The target was a zinc-ribbon domain-containing protein from Streptacidiphilus: MRVATWVEQGLTPAADGPVRWRVFHAADSPHWTLCEKSTSGLRPLPAAVASWPPTPRSNDSVCPTCEARAHEPVAI

The starting antibody Fv, numbered sequentially along each chain, was: VH: QVQLQESGPGLVKPSETLSLTCTVSGFPVSRRDWHWVRQAPGKGLEWLGVIDMLGIPEYNTPFTSRLTISVDTSKNQFSLKLSSVTAADTAVYYCARMNRGGFEHWGQGTLVTVSS VL: EIVLTQSPDFQSVTPKEKVTITCRASQSISLDLHWYQQKPDQSPKLLIKHASELQSGIPSRFSGSGSGTDFTLTINSLEAEDAATYYCQQSNNKPYTFGQGTKLEIK

Here is the predicted structure of the unmutated complex.
Amino acid sequence: MRVATWVEQGLTPAADGPVRWRVFHAADSPHWTLCEKSTSGLRPLPAAVASWPPTPRSNDSVCPTCEARAHEPVAI
Amino acid sequence: QVQLQESGPGLVKPSETLSLTCTVSGFPVSRRDWHWVRQAPGKGLEWLGVIDMLGIPEYNTPFTSRLTISVDTSKNQFSLKLSSVTAADTAVYYCARMNRGGFEHWGQGTLVTVSS
Amino acid sequence: EIVLTQSPDFQSVTPKEKVTITCRASQSISLDLHWYQQKPDQSPKLLIKHASELQSGIPSRFSGSGSGTDFTLTINSLEAEDAATYYCQQSNNKPYTFGQGTKLEIK
Repeated sequence: MRVATWVEQGLTPAADGPVRWRVFHAADSPHWTLCEKSTSGLRPLPAAVASWPPTPRSNDSVCPTCEARAHEPVAI
Repeated sequence: QVQLQESGPGLVKPSETLSLTCTVSGFPVSRRDWHWVRQAPGKGLEWLGVIDMLGIPEYNTPFTSRLTISVDTSKNQFSLKLSSVTAADTAVYYCARMNRGGFEHWGQGTLVTVSS
Repeated sequence: EIVLTQSPDFQSVTPKEKVTITCRASQSISLDLHWYQQKPDQSPKLLIKHASELQSGIPSRFSGSGSGTDFTLTINSLEAEDAATYYCQQSNNKPYTFGQGTKLEIK
């Protein structure tokens, strides 16, 4: 399945200043993620920057539903 | 090809629990998210909640204390329980599957009447 | 919670005329607005996704437009079978919500 990566992100307060967190979502549509979330609050990542799934860093995660659904076989 | 069918008692006494089951045909219930929507007679549509593929539900705010949505993968079904019902819970109850934000698949709906 | 307000609540319309139904959201919902037709004793039928994407099997006389907060469903040449109640629905954020409905009758 061909998918684009979309980013949900925010900031968590910490002693040395705010720390960014990110959740990576897969979408096969410009409007909707595979985990049934609107893309309107998310930021797209260019295909040149990341293939699915991205490798998360500290405070990053990959949406487990998106990861599972991105591996679903194409119906014959 | 995906088909949804609601089943359960059509009459429930006040203060008791409304219990419905949606049987899914042509698609594994474990692979998508599943929704419940209701419609009181002569009224509009109200989203009740969803259960995701991880078994985690999310409920519309008025129902958080009374609503339970669950999945039985062995029977390819998902279910709704609504406790402490009143006449205001009389409605046609639909199970549905969303595809990219729209509800493309609906059950036929089942009327549940809350009456003494 | 995002409130969707439809207008009009009711409209009596002559066949072959153009019908316009509006849906206004209480906050921006981008393109996350969908339209349904419901006939008596039937489940809702999805007509349009994402404001303007006509669904397979839906007649081309149906169209949708809008973004943000203001959306429109148009029936360009009304047919008798289009007598029904129409609902908008948003999927921008949970809880998902529906408009109150617009009932169309044939004169």

All structures and effects on binding described here were a model's predictions, plausible perhaps, but never measured.

In round 1, with VL p.His50Gln, predicted affinity for the target fell. In the starting baseline, this CDR-L2 histidine rested against target His31. The glutamine variant could not be placed reliably, so its contacts were unknown, although a flexible amide may have been a poor substitute for a ring. The edit was dropped.

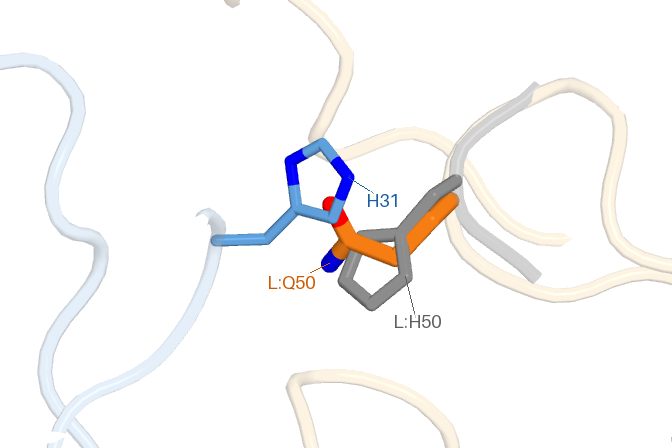
VL p.His50Gln overlaid on the baseline pose, with the old side chain gray, the new one orange and target His31 blue. Here and below, any dashes link polar atoms that lie close in one sampled model; the text goes by what most predictions agree on, which may be fewer bonds.

In round 2, VL p.His50Ser reduced modelled affinity. Again, no dependable complex emerged. Since glutamine and serine can both form hydrogen bonds, polarity alone was apparently not enough beside target His31, and the shape of the histidine ring probably mattered. VL His50 stayed.

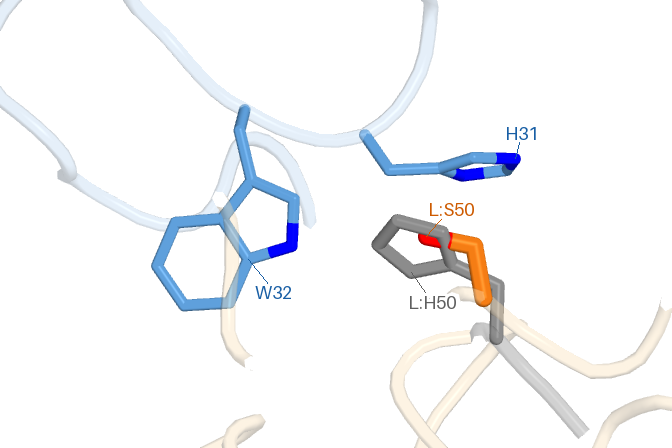
VL p.His50Ser beside target His31 and Trp32.

The round 3 variant, VH p.Arg100Lys, was predicted to bind the target better. Like the arginine before it, the CDR-H3 lysine formed a salt bridge with target Asp28 and lay against target Ser29 and Trp32. Elsewhere, VH Arg31 stopped packing against target Glu72. These contacts did not explain the gain, though the smaller charged group may have fitted more easily. This variant became the baseline.

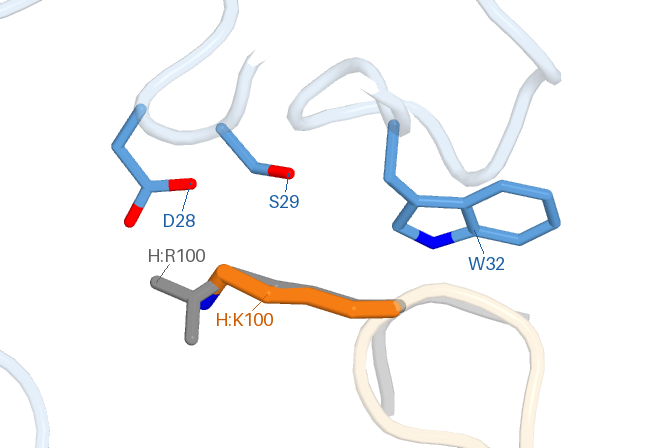
VH p.Arg100Lys with target Asp28, Ser29 and Trp32.

Round 4 introduced VH p.Lys100Glu, and the computed outcome for binding was a steep decline. The edit put a negative charge where lysine had paired with target Asp28. Repulsion between the carboxylates was a likely cause, but there was no trustworthy structure to confirm it. Lysine was retained.

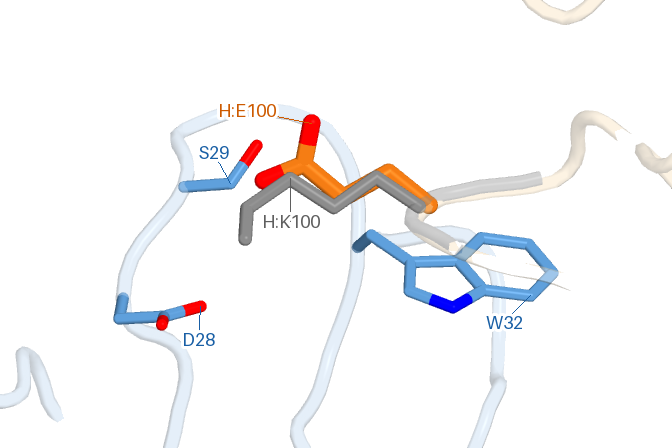
VH p.Lys100Glu superimposed on the baseline pose near target Asp28, Ser29 and Trp32.

In round 5, the binder carrying VH p.Lys100Asn fell far short of the baseline in predicted binding. Its position on the target was uncertain. Asparagine is neutral, so repulsion from target Asp28 could not account for every loss at this site. Giving up lysine's positive charge, or its reach toward target Ser29 and Trp32, seemed costly in itself. The baseline stood.

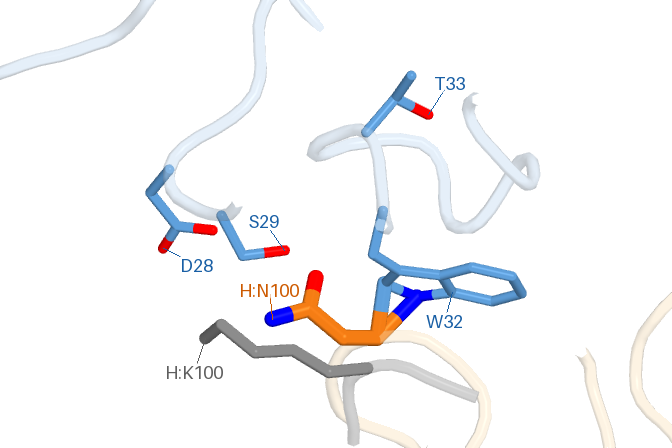
VH p.Lys100Asn with target Asp28, Ser29, Trp32 and Thr33.

Round 6 looked at VL p.Lys94Gly, and the prediction was much weaker binding. This CDR-L3 lysine had only grazed target Glu36, too little contact to explain the loss, and the variant gave no reliable pose. Glycine may have loosened the loop, or a useful positive charge near the glutamate may have been lost. The edit was discarded.

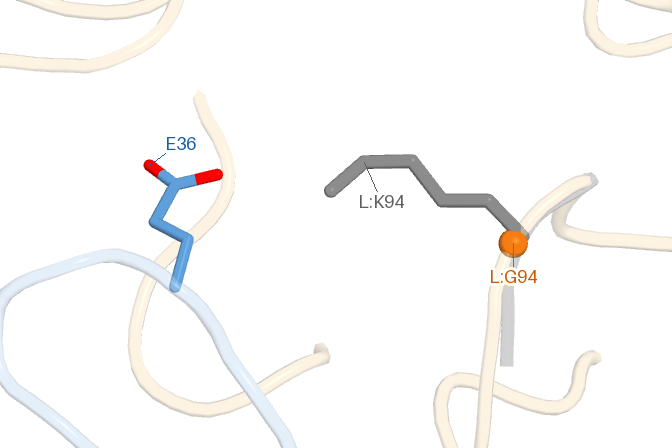
VL p.Lys94Gly overlaid on the baseline pose beside target Glu36.

In round 7, with VH p.Arg32Leu + p.Lys100Phe, expected affinity dropped sharply. VH Arg32 in CDR-H1 had formed a salt bridge with target Glu72, despite lying near the similarly charged target Arg69, while VH Lys100 had paired with target Asp28. The variant could not be placed with confidence. Hydrophobic side chains could supply neither charge pair, but the cost of each edit could not be separated, and neither was kept.

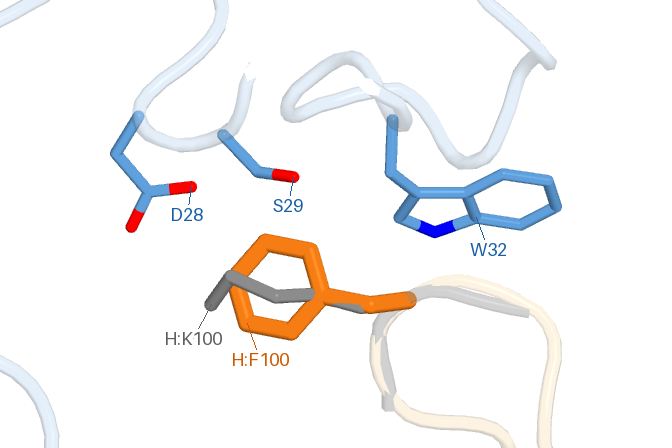
VH p.Lys100Phe laid onto the baseline pose with target Asp28, Ser29 and Trp32.

In round 8, VL p.Asn92His lowered predicted affinity. Both asparagine and histidine at this CDR-L3 position made a hydrogen bond to target Ser40, so the contacts left the decline unexplained. The bulkier ring may have held that bond in a less comfortable geometry. Asparagine remained.

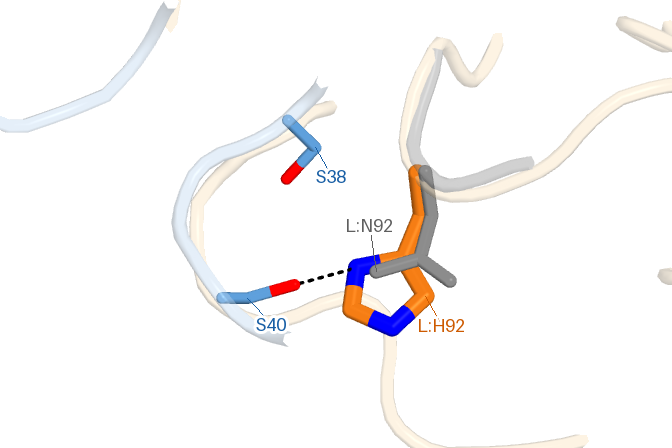
VL p.Asn92His near target Ser38 and Ser40.

The round 9 variant, VH p.Met53Trp + p.Met98Tyr, was computed to bind far worse. VH Met53 in CDR-H2 had lain across the target's helical residues Thr65, Ala68 and Arg69, and VH Met98 in CDR-H3 had rested against target Trp32. No credible arrangement was found for the variant. Large, rigid rings may not have fitted where flexible methionines did, although either edit alone could have been responsible. Both methionines stayed.

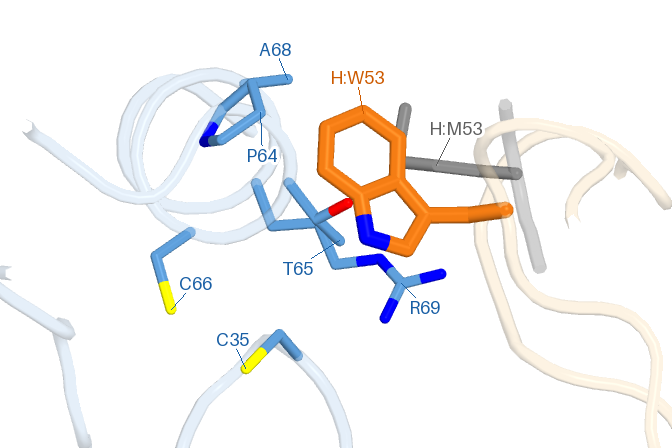
VH p.Met53Trp overlaid on the baseline pose, with target residues including Thr65, Ala68 and Arg69.

Round 10 introduced VH p.Asp33Asn + p.Leu54Phe, and the predicted outcome for binding was an improvement. VH Asp33 in CDR-H1 had formed a salt bridge with target Arg69, but had also pressed against the negatively charged target Glu36. Asparagine gave up the bridge, kept the packing and hydrogen-bonded to Glu36, presumably relieving repulsion. In CDR-H2, VH Leu54 had only brushed target Pro64 and Thr65, whereas the larger phenylalanine packed against them.

Nearby, VH Arg32 gained packing against target Arg69, as did VH Met98 against target Glu36. The backbone hydrogen bond from VH Arg31 to target Arg69 disappeared, along with the salt bridge from VH Lys100 to target Asp28. The gain belonged to the pair of edits, and both entered the baseline.

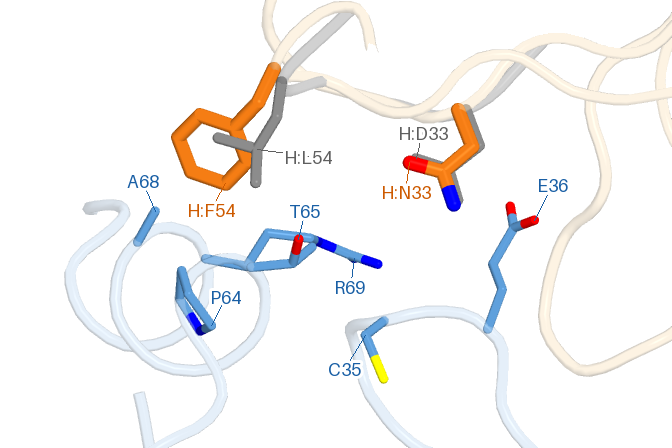
VH p.Asp33Asn + p.Leu54Phe with target residues including Glu36, Pro64, Thr65 and Arg69.

In round 11, the binder carrying VH p.Arg32Asp + p.Lys100Tyr greatly underperformed the new baseline in modelled binding. Aspartate reversed the charge that had paired with target Glu72, and tyrosine replaced a lysine that still lay against target Ser29 and Trp32. Charge repulsion and a poorly fitting ring were both possible, but the pose was too uncertain to tell. Both edits were set aside.

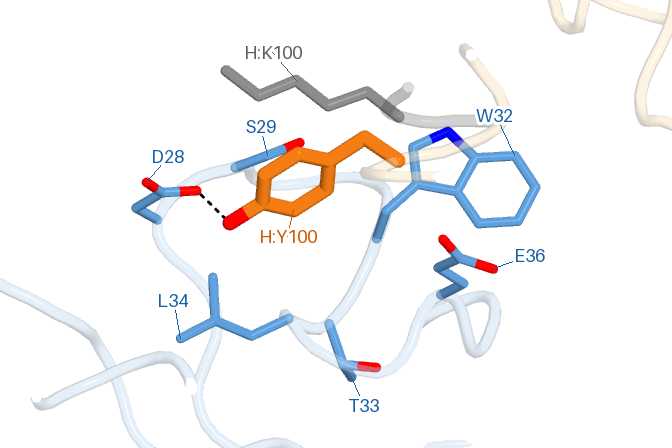
VH p.Lys100Tyr with target residues including Asp28, Ser29 and Trp32.

Round 12 examined VH p.Arg32Phe + p.Met53Val, and the prediction was a large loss of binding. The new contacts could not be established. Phenylalanine had no charge to offer target Glu72, and the short, branched valine probably could not span target Thr65, Ala68 and Arg69 as methionine had. Their separate effects remained unknown, and the baseline was unchanged.

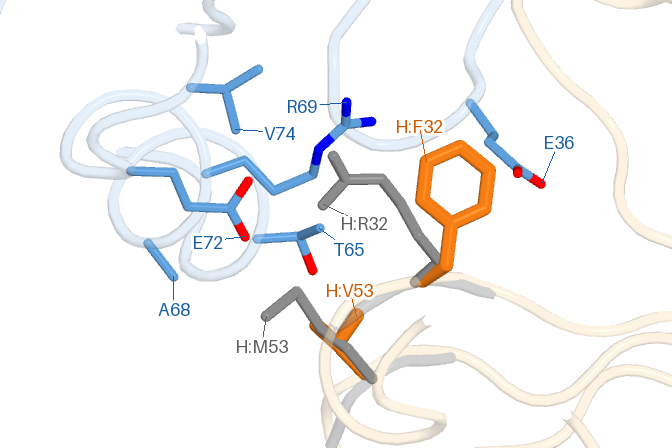
VH p.Arg32Phe + p.Met53Val on the baseline pose, with target residues including Thr65, Ala68, Arg69 and Glu72.

In round 13, with VH p.Phe54Val, computed affinity fell. Valine only skimmed target Pro64 and Thr65, much as the original leucine had. VH Met53 also lost its packing against target Ala68, and VL Leu31 against target His31, while the salt bridge from VH Lys100 to target Asp28 returned without making up the difference. This single edit suggested that the ring's reach was useful in itself, and phenylalanine was kept.

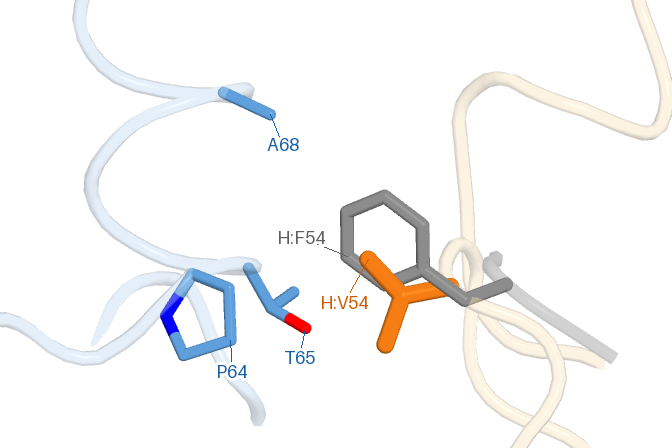
VH p.Phe54Val beside target Pro64, Thr65 and Ala68.

In round 14, VH p.Arg32Lys + VL p.Leu31Asn reduced predicted affinity. The lysine made a backbone hydrogen bond to target Arg69, but lacked arginine's packing there and its salt bridge with target Glu72. In CDR-L1, asparagine scarcely reached target His31, which leucine had rested against.

The neighbours shifted as well. VH Arg31 settled against target Glu72, VH Met98 lost its packing with target Glu36, and VH Asn33 exchanged its hydrogen bond to Glu36 for backbone-mediated ones with target Cys35 and Glu36. Keeping a positive charge at VH position 32 had not preserved its contacts, though the VL edit may have shared in the decline. Neither was carried forward.

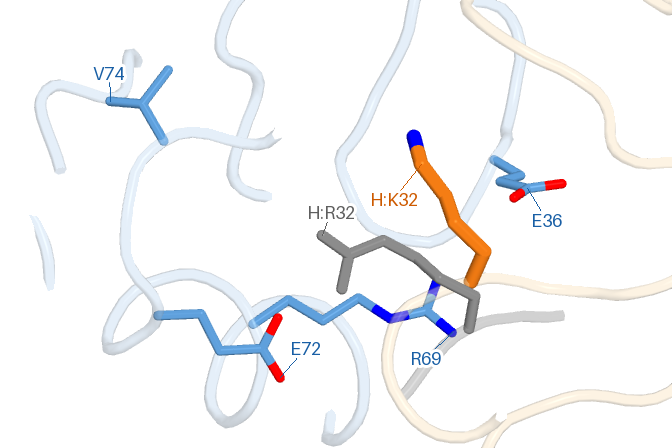
VH p.Arg32Lys with target Glu36, Arg69, Glu72 and Val74.

The round 15 variant, VL p.Ser30Ala, was expected to bind about as well as the baseline. Serine and alanine at this CDR-L1 position both made only glancing contact with target Ser40, suggesting that the hydroxyl contributed little. The baseline kept serine.

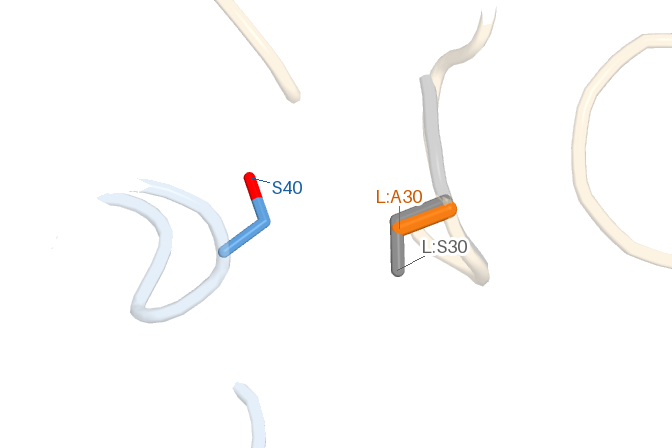
VL p.Ser30Ala near target Ser40.

Round 16 introduced VH p.Lys100Asp, and the modelled outcome for binding was a large decline. The baseline lysine lay against target Ser29 and Trp32 but no longer bridged to target Asp28, and the aspartate variant had no dependable pose. Together with the glutamate and asparagine results, this suggested that a long, positive side chain suited the site even without a direct salt bridge. Lysine stayed.

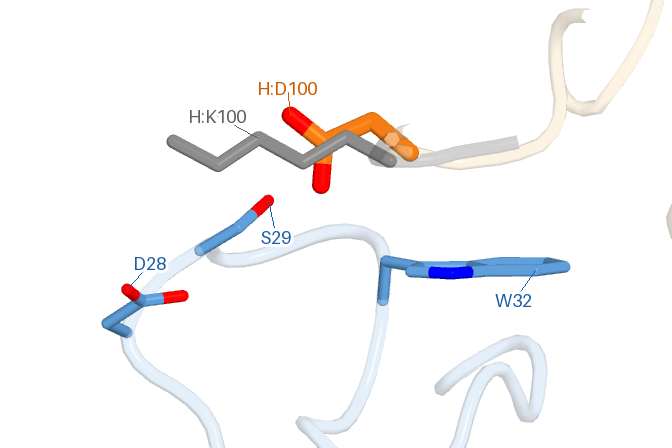
VH p.Lys100Asp with target Asp28, Ser29 and Trp32.

In round 17, the binder carrying VL p.Ser91Val outperformed the baseline in predicted binding. Both residues at this CDR-L3 position packed against target Trp32, but valine offered a larger, nonpolar surface that probably suited the indole ring better. VH Lys100 lost its own packing against that tryptophan. The edit was adopted.

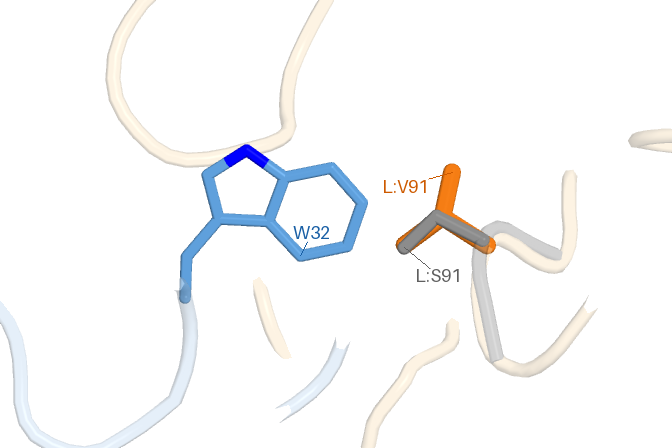
VL p.Ser91Val beside target Trp32.

The best design overall combined VH p.Asp33Asn + p.Leu54Phe + p.Arg100Lys with VL p.Ser91Val: VH: QVQLQESGPGLVKPSETLSLTCTVSGFPVSRRNWHWVRQAPGKGLEWLGVIDMFGIPEYNTPFTSRLTISVDTSKNQFSLKLSSVTAADTAVYYCARMNKGGFEHWGQGTLVTVSS VL: EIVLTQSPDFQSVTPKEKVTITCRASQSISLDLHWYQQKPDQSPKLLIKHASELQSGIPSRFSGSGSGTDFTLTINSLEAEDAATYYCQQVNNKPYTFGQGTKLEIK

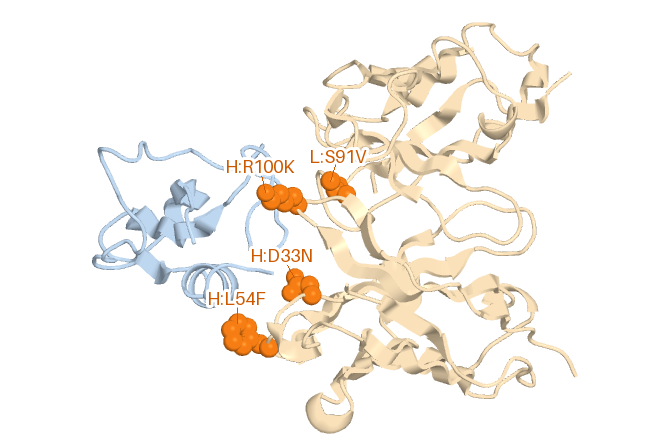
The whole final complex, with the target pale blue, the binder pale orange and the side chains that differ from the start as orange spheres.

This design was predicted to bind far better than the starting Fv, with moderate confidence in its modelled interface. Along the target's helical surface, the predictions favored an aromatic ring at VH 54 against target Pro64 and Thr65. Beside it, the flexible VH Met53 covered target Thr65, Ala68 and Arg69, and VH Arg32 paired with target Glu72. Those two binder residues were only ever changed in paired edits, so the case for each was less direct.

At target Glu36, the favored design offered neutral hydrogen-bonding partners in VH Asn33 and His35, with VL Tyr96 bonding to the backbone, although the asparagine was never tested alone. Around target Trp32 it used the nonpolar VL Val91 and VH Met98. The predictions also favored lysine at VH 100 by target Asp28 and Ser29, histidine at VL 50 against target His31, and asparagine at VL 92 for target Ser40. VL Asp32 and Glu53, both untested, added hydrogen bonds to target Ser38 and His31, respectively.

The predictions argued against acidic residues or asparagine at VH 100, a short side chain at VH 54, glutamine or serine at VL 50, histidine at VL 92 and glycine at VL 94. More tentatively, they disfavored replacing VH Arg32 or putting bulky rings at VH 53, 98 and 100.